Designing a minibinder against the lipoprotein VirB7

The target is the type IV secretion system putative lipoprotein VirB7 from Mucispirillum.

Target sequence: MKKIILLILILFTVSACQSRMDVTDELKKTDGKIYHLTAPYKNTEITITFSGNRFSGFAGVNNYFGNIEINDNKIVITDIGRTRMGGPANIMKIEEDYIKSLQASNKLSVSNKELRIGDLKFIEK

Starting binder sequence: DPVLIVRVEKHGFSAAHYKDRTLKVRHPSGYIEEFDNVAPSNVDVAVRMAVRGAGYTDFSVRIEEV

Co-folded model of the target and the binder:
């Protein structure tokens, strides 16, 4: 009995140490939740919400939407479309930098209420 | 029921971005809401944004190609 318990404990510890986050499961955790950007741009109204393989939100000036695919446990963000609205130049620049960073991201993870997409960090509200 | 008229326009063969299409959504009021870089698979998303922004509870959609 002690030998069986030790073997089970070893199996659990090895499994836990080698467990990698499955990006498909991480994406499913986000479904329908509204995430507000917290870093690297502070005090923005930037948001993202996922529904299946699609996302939408507010990028600072425009509403935006796009598609997300998963290939080899990495994300691929494609087809970002936006409303065609203008705003203050500093906010427009943040929007462009955000969209560029989002499009370039290949990682996604969720921990508690924090969503990370590449270098972008969000909090669920 | 209000009718939204959705018109898809290609602009200058934005060859660097094959899927660059301007989507124009004409509201019953005559207001035209414009969207940039709308892939065909995302036309429904843009229409839903236009409906939500205007607050229509009942609507129909007519698609026009030009």
């Amino acid at each position: 009995m002690k030998k069986i318990i030790l073997l089970i404990l070893i199996l659990f510890t090895v499994s836990a140490c080698q467990s990698r986050m499955d990006v498909t499961d991480e994406l499913k955790k986000t479904d329908g939740k509204i995430y507000h950007l917290t870093a690297p741009y502070k005090n923005t109204e930037i948001t993202i919400t996922f529904s299946g393989n699609r996302f939408s939100g507010f990028a600072g000036v425009n509403n935006y939407f796009g598609n997300i695919e998963i290939n080899d446990n990495k994300i691929v963000i494609t087809d970002i479309g936006r409303t065609r609205m203008g705003g203050p130049a500093n906010i427009m620049k943040i929007e462009e930098d955000y969209i560029k960073s989002l499009q370039a991201s290949n990682k996604l993870s969720v921990s508690n209420k924090e969503l990370r997409i590449g270098d972008l960090k969000f909090i669920e509200k | 029921d209000p009718v939204l008229i959705v018109r898809v326009e290609k602009h200058g063969f934005s060859a660097a971005h094959y899927k660059d299409r301007t989507l124009k959504v004409r509201h019953p009021s005559g207001y035209i809401e414009e969207f940039d870089n709308v892939a065909p698979s995302n036309v429904d998303v843009a229409v839903r944004m236009a409906v939500r922004g205007a607050g229509y509870t009942d609507f129909s959609v007519r698609i026009e190609e030009v």

Every structure and every effect on binding described here comes from computer prediction, and none has been measured.

Can the N37P variant be expected to out-bind the starting sequence? No, it falls far short. The binder's Asn37 sits in a loop, where it rests against the target's Ile80 and hydrogen-bonds to that residue's backbone. With proline there, the prediction finds no reliable way to place the binder. Proline cannot donate a hydrogen bond and it restricts the backbone, and either could explain the loss. The starting sequence remains the parent sequence, the best so far and the one that receives the next edit.

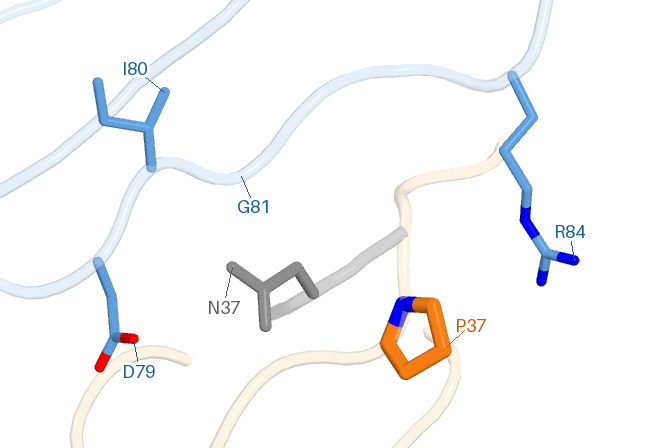
N37P near the target's Asp79, Ile80, Gly81 and Arg84, with the old side chain in gray, the new one in orange and target residues in blue. Each close-up shows one of several predicted models, with close polar atoms joined by dashes; the text follows the consensus of the predictions, so the two can differ.

Does D36G represent an improvement in predicted binding? No, a regression. Asp36, in the binder's fourth strand, pairs backbone to backbone with the target's Arg82, while its side chain lies along the target's Arg84 and forms a salt bridge with it. The glycine variant has no dependable bound position. Glycine could in principle keep the backbone bond, but it gives up the negative charge and probably loosens the strand.

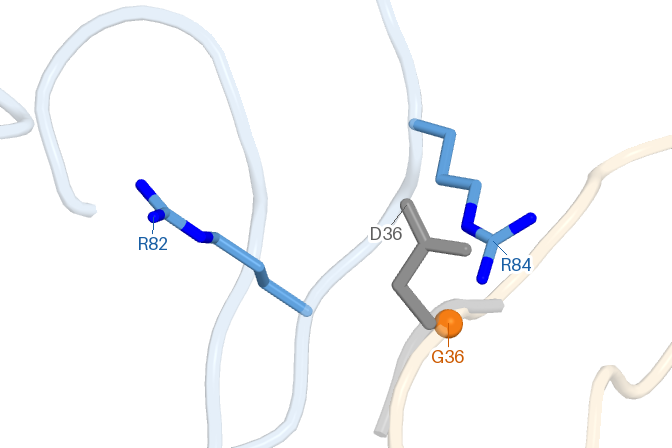
D36G beside the target's Arg82 and Arg84.

Is V45E bad news for predicted binding? Yes, it is. Val45, in the binder's first helix, leans on the target's Phe65 and Arg54. One might expect glutamate to suit a nearby arginine, yet the variant's placement is uncertain. A likely reason is that the position also faces an aromatic ring, where a charged group would shed water and get little in return.

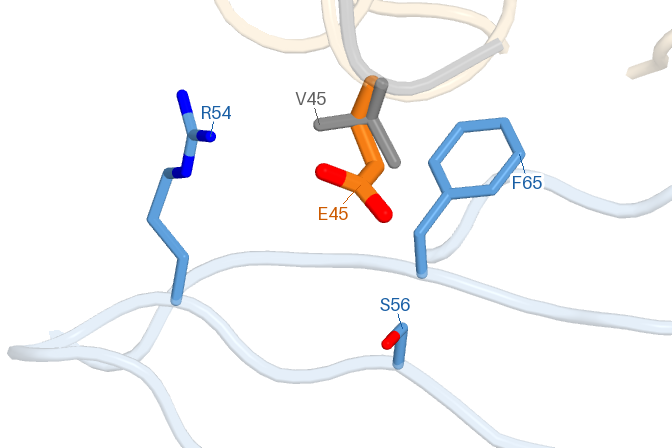
V45E with the target's Arg54, Ser56 and Phe65.

How does V45A affect the predicted favourability of binding? It goes down. Alanine is nonpolar, but it has less reach toward the target's Phe65 and Arg54 than valine, and no convincing complex emerges. Taken with the glutamate result, this suggests that position 45 needs enough hydrophobic bulk to meet the target surface.

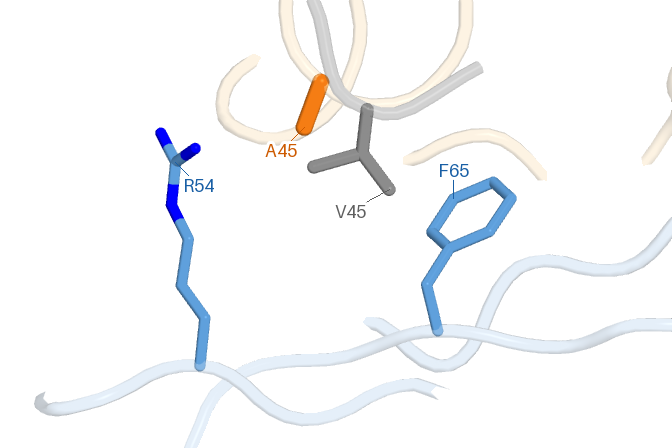
V45A, laid onto the earlier design's pose, with the target's Arg54 and Phe65.

Is the F35I variant predicted to out-bind the parent sequence? No, it falls short. Phe35, in the binder's fourth strand, presses against the target's Phe65 and Thr83. Isoleucine is hydrophobic and comfortable in strands, but the prediction cannot settle on a bound arrangement for it. Its shorter, branched side chain presumably fails to replace the broad face of the ring.

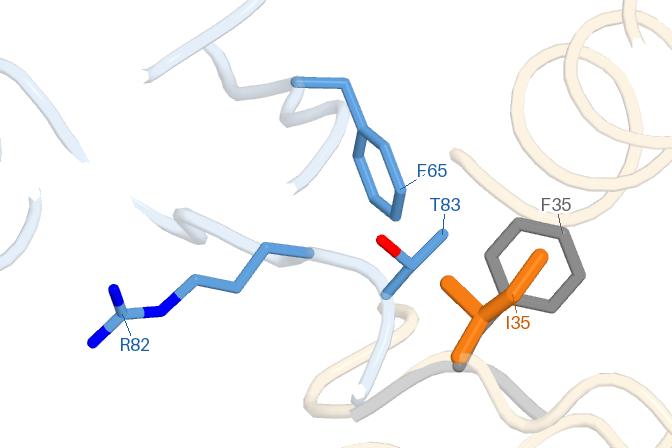
F35I among the target's Phe65, Arg82 and Thr83.

Does D36Y improve the modelled binding? No, it is a regression. Tyrosine might in principle stack against the target's Arg84, but it cannot supply the salt bridge that the binder's Asp36 makes, and the variant is not placed with any certainty. Both glycine and a large aromatic residue now fare worse here, which points to charge as the missing ingredient.

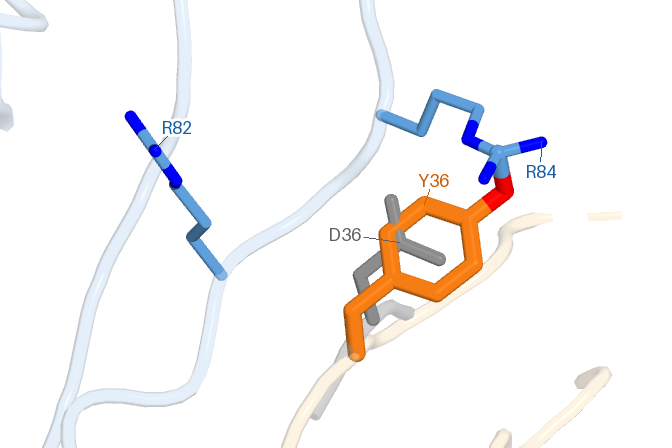
D36Y beside the target's Arg82 and Arg84.

Should we expect D36K to be bad news for binding? Yes, the prediction says so. Lysine puts a positive charge where aspartate pairs with the target's Arg84, close to Arg82 as well, and no trustworthy binding position results. Repulsion may contribute, but what all three replacements share is the loss of the carboxylate. The parent sequence keeps Asp36.

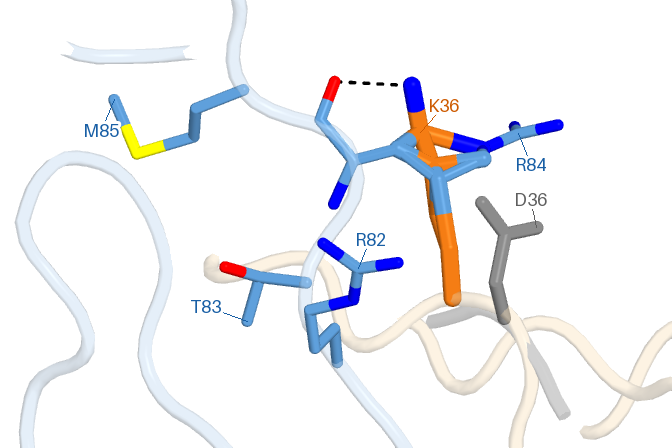
D36K with the target's Arg82, Thr83, Arg84 and Met85.

What does M49K do to the computed favourability of binding? It goes down sharply. Met49, on the binder's first helix, lies against the target's Asn63 and Phe65. Lysine is similarly long and flexible, yet it leaves the binder without a well-defined seat. The likely cost is in burying a charged tip where methionine offers a nonpolar one.

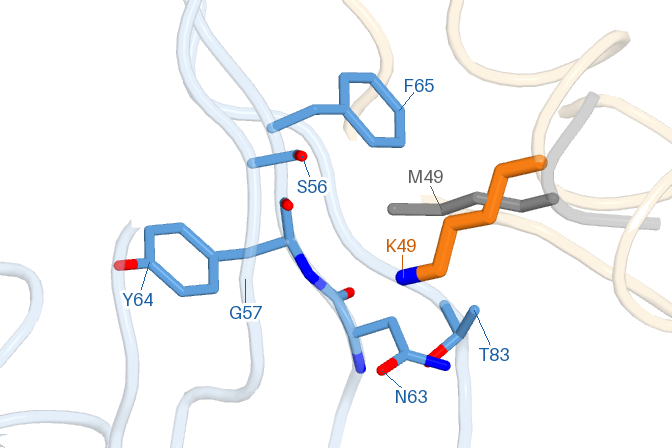
M49K, laid onto the earlier design's pose, with the target's Ser56, Gly57, Asn63, Tyr64, Phe65 and Thr83.

Can the N42Q variant out-bind the parent sequence in the prediction? No, it falls short. Asn42, early in the binder's first helix, also touches the target's Phe65. Glutamine keeps the amide and extends it by one carbon, and that is enough to make the bound arrangement doubtful. The space may simply be tight, though the contacts do not establish this. The starting sequence is still the parent sequence.

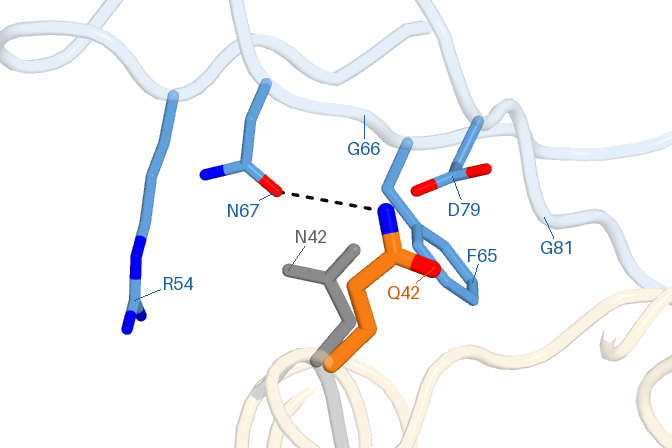
N42Q with the target's Arg54, Phe65, Gly66, Asn67, Asp79 and Gly81.

Does E34D represent an improvement in predicted binding? Yes, a large improvement. Glu34, in the binder's fourth strand, makes both a backbone hydrogen bond and a salt bridge with the target's Arg84. Aspartate preserves these and also nestles against the arginine, so the shorter side chain may hold the charge pair more snugly.

Other contacts shift in this step. The binder's Arg21 takes over from Lys19 in the salt bridge to the target's Asp79, and the binder's Thr22 loses its hydrogen bond to Arg84. An unfavourable approach between the binder's Arg48 and the target's Arg54 disappears, while another appears between the binder's Lys24 and Arg84. The gain may therefore reflect a wider resettling of the interface. E34D is carried forward into the parent sequence.

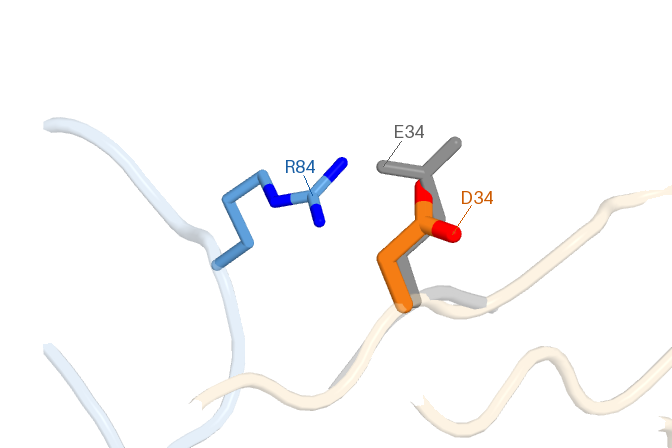
E34D beside the target's Arg84.

Is D44E bad news for the modelled binding? No, it is good news. Asp44, in the binder's first helix, forms a salt bridge with the target's Arg54, whereas glutamate makes no lasting contact with the target. Meanwhile the binder's Asn42 gains a hydrogen bond to Arg54, and its Ala39 settles against the target's Asp79. How can losing a salt bridge help? Perhaps Arg54 is freed for a better arrangement, or perhaps the helix benefits because glutamate is the better helix former. Either way, the benefit appears indirect. D44E joins E34D in the parent sequence.

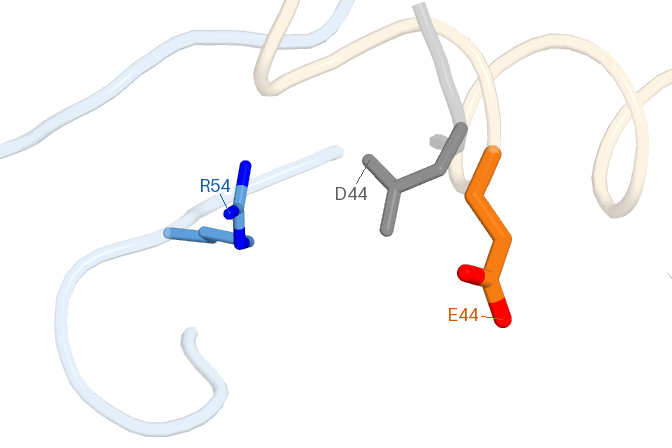
D44E near the target's Arg54.

How is the predicted favourability of binding affected by S41Y? It drops steeply. Ser41, near the start of the binder's first helix, takes part in a backbone hydrogen bond with the target's Arg54. With tyrosine that bond is gone, and the new side chain lies against the target's Asn67 and Asp79, hydrogen-bonding to the latter. The ring may keep the end of the helix from seating as it did with serine. New contacts do not guarantee a better design, and Ser41 stays.

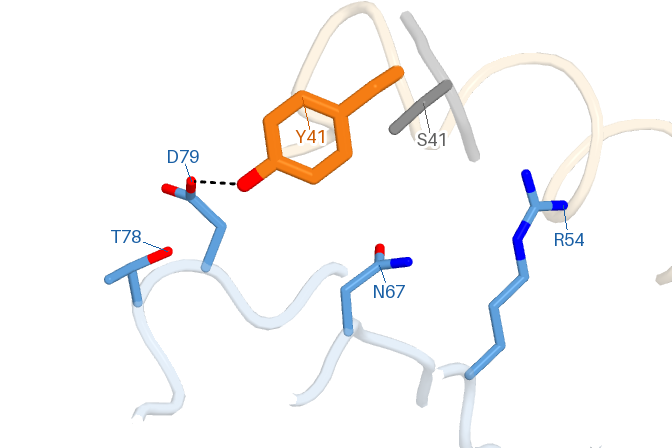
S41Y with the target's Arg54, Asn67, Thr78 and Asp79.

Is the T22A variant expected to out-bind the parent sequence? No, it falls short. Thr22, in the binder's third strand, only grazes the target's Arg84 by this point, and alanine does the same. The visible difference is on the neighbouring strand, where the binder's Asp34 loses its salt bridge to Arg84. Threonine may help position that pair, or may steady the sheet that carries it. A residue can matter while making very little contact itself.

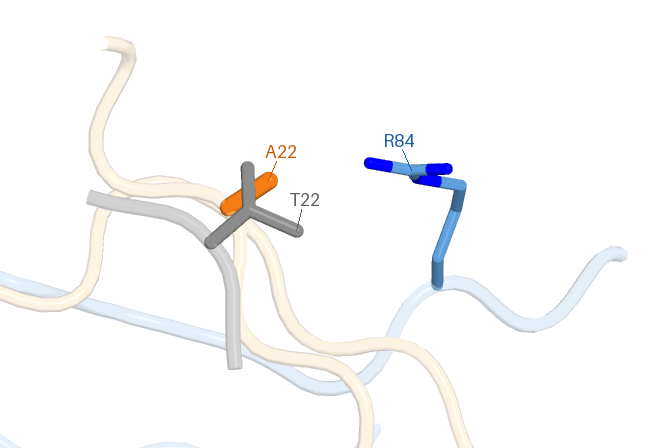
T22A near the target's Arg84.

Does F35L bring an improvement in computed binding? No, a large regression. The binder's Phe35 still rests on the target's Phe65 and Thr83 in the present parent sequence, and with leucine the prediction no longer docks the binder reliably. Leucine branches at a different point from isoleucine, but both lose to phenylalanine, suggesting that hydrophobicity alone is insufficient and that the size and flatness of the ring matter.

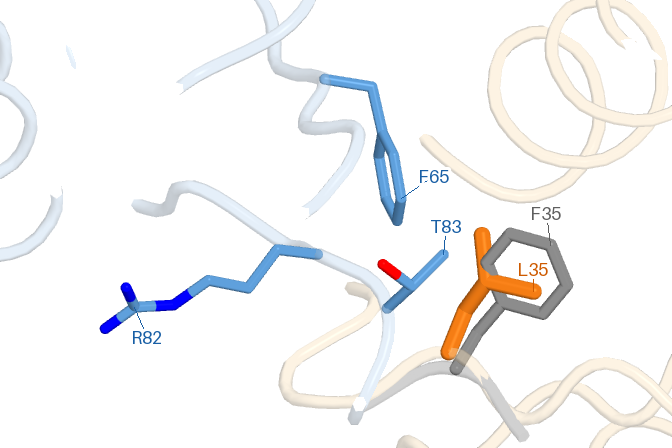
F35L among the target's Phe65, Arg82 and Thr83.

Is F35R bad news for predicted binding? Yes, very bad news. Arginine has reach and a flat end group, but it brings a positive charge to the spot against the target's Phe65 and Thr83, on a surface that already carries Arg82 and Arg84. No credible complex is found. The replacements tried at position 35 together suggest a need for a side chain that is both aromatic and uncharged.

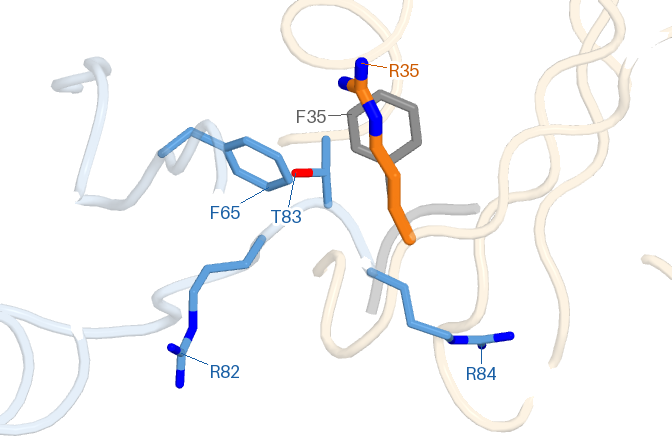
F35R, laid onto the earlier design's pose, with the target's Phe65, Arg82, Thr83 and Arg84.

What happens to the predicted favourability of binding with V45F? It goes up. In the present parent sequence, the binder's Val45 touches only the target's Phe65. Phenylalanine keeps that contact and extends across the target's Arg54 and Ser56. This agrees with the alanine and glutamate results: the position seems to reward nonpolar bulk, and valine leaves some of the available surface uncovered. V45F is carried forward alongside E34D and D44E.

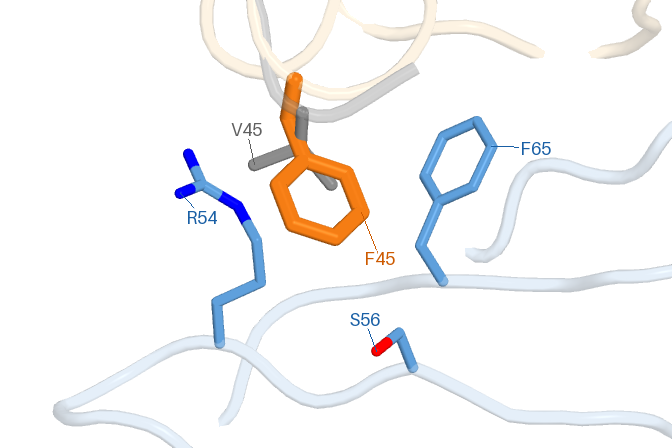
V45F with the target's Arg54, Ser56 and Phe65.

Can the D34Q variant out-bind the parent sequence in the prediction? No, it falls far short. Glutamine keeps the backbone hydrogen bond to the target's Arg84 and still lies against it, but being neutral it loses the salt bridge. The binder's Lys24 also ceases to crowd Arg84, a relief that does not make up the difference. Glutamine has the length of glutamate without the charge, so it gives up both features that appear to make aspartate suit this position. Asp34 stays.

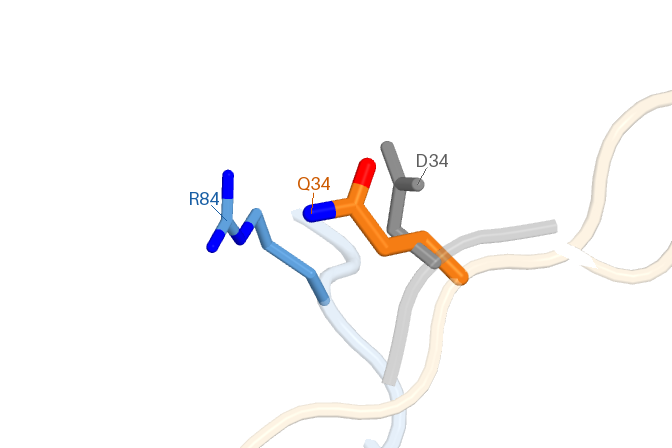
D34Q beside the target's Arg84.

The best design overall carries E34D, D44E and V45F, and it is predicted to bind far better than the starting sequence, with a confidently modelled interface.

Final binder sequence: DPVLIVRVEKHGFSAAHYKDRTLKVRHPSGYIEDFDNVAPSNVEFAVRMAVRGAGYTDFSVRIEEV

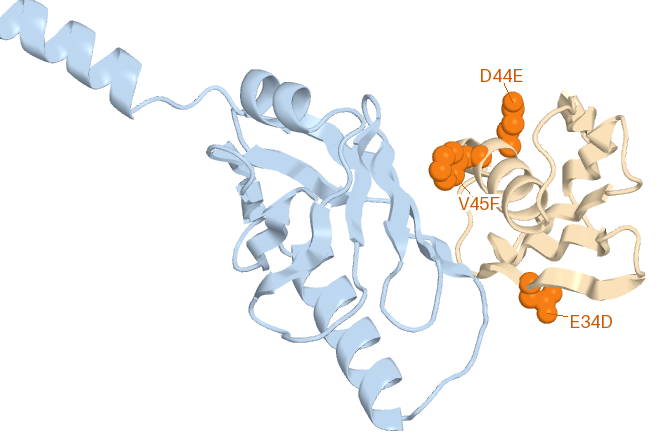
The whole final complex, with the target in pale blue, the binder in pale orange and the side chains that differ from the start as orange spheres.

What, then, does this target want from a binder? The predictions favor a strand that pairs with the backbone of the target's Arg82 and Arg84 and presents negative charges to Arg84 from binder positions 34 and 36. Aspartate does best of the residues tried at both, with Thr22 apparently giving support from the adjacent strand. They also favor close cover over the target's Phe65, with aromatic rings at binder positions 35 and 45 and the nonpolar Met49 alongside.

Around this core, the predictions favor compact polar residues: the binder's Asn37 for the backbone of the target's Ile80, Ser41 near the target's Arg54, and Asn42 for the target's Arg54 and Asn67. Glutamate is preferred to aspartate at position 44, even without a steady contact of its own. The edits they disfavor are those that remove the acids facing Arg84, put charges or smaller side chains against Phe65, introduce proline at position 37, or enlarge positions 41 and 42.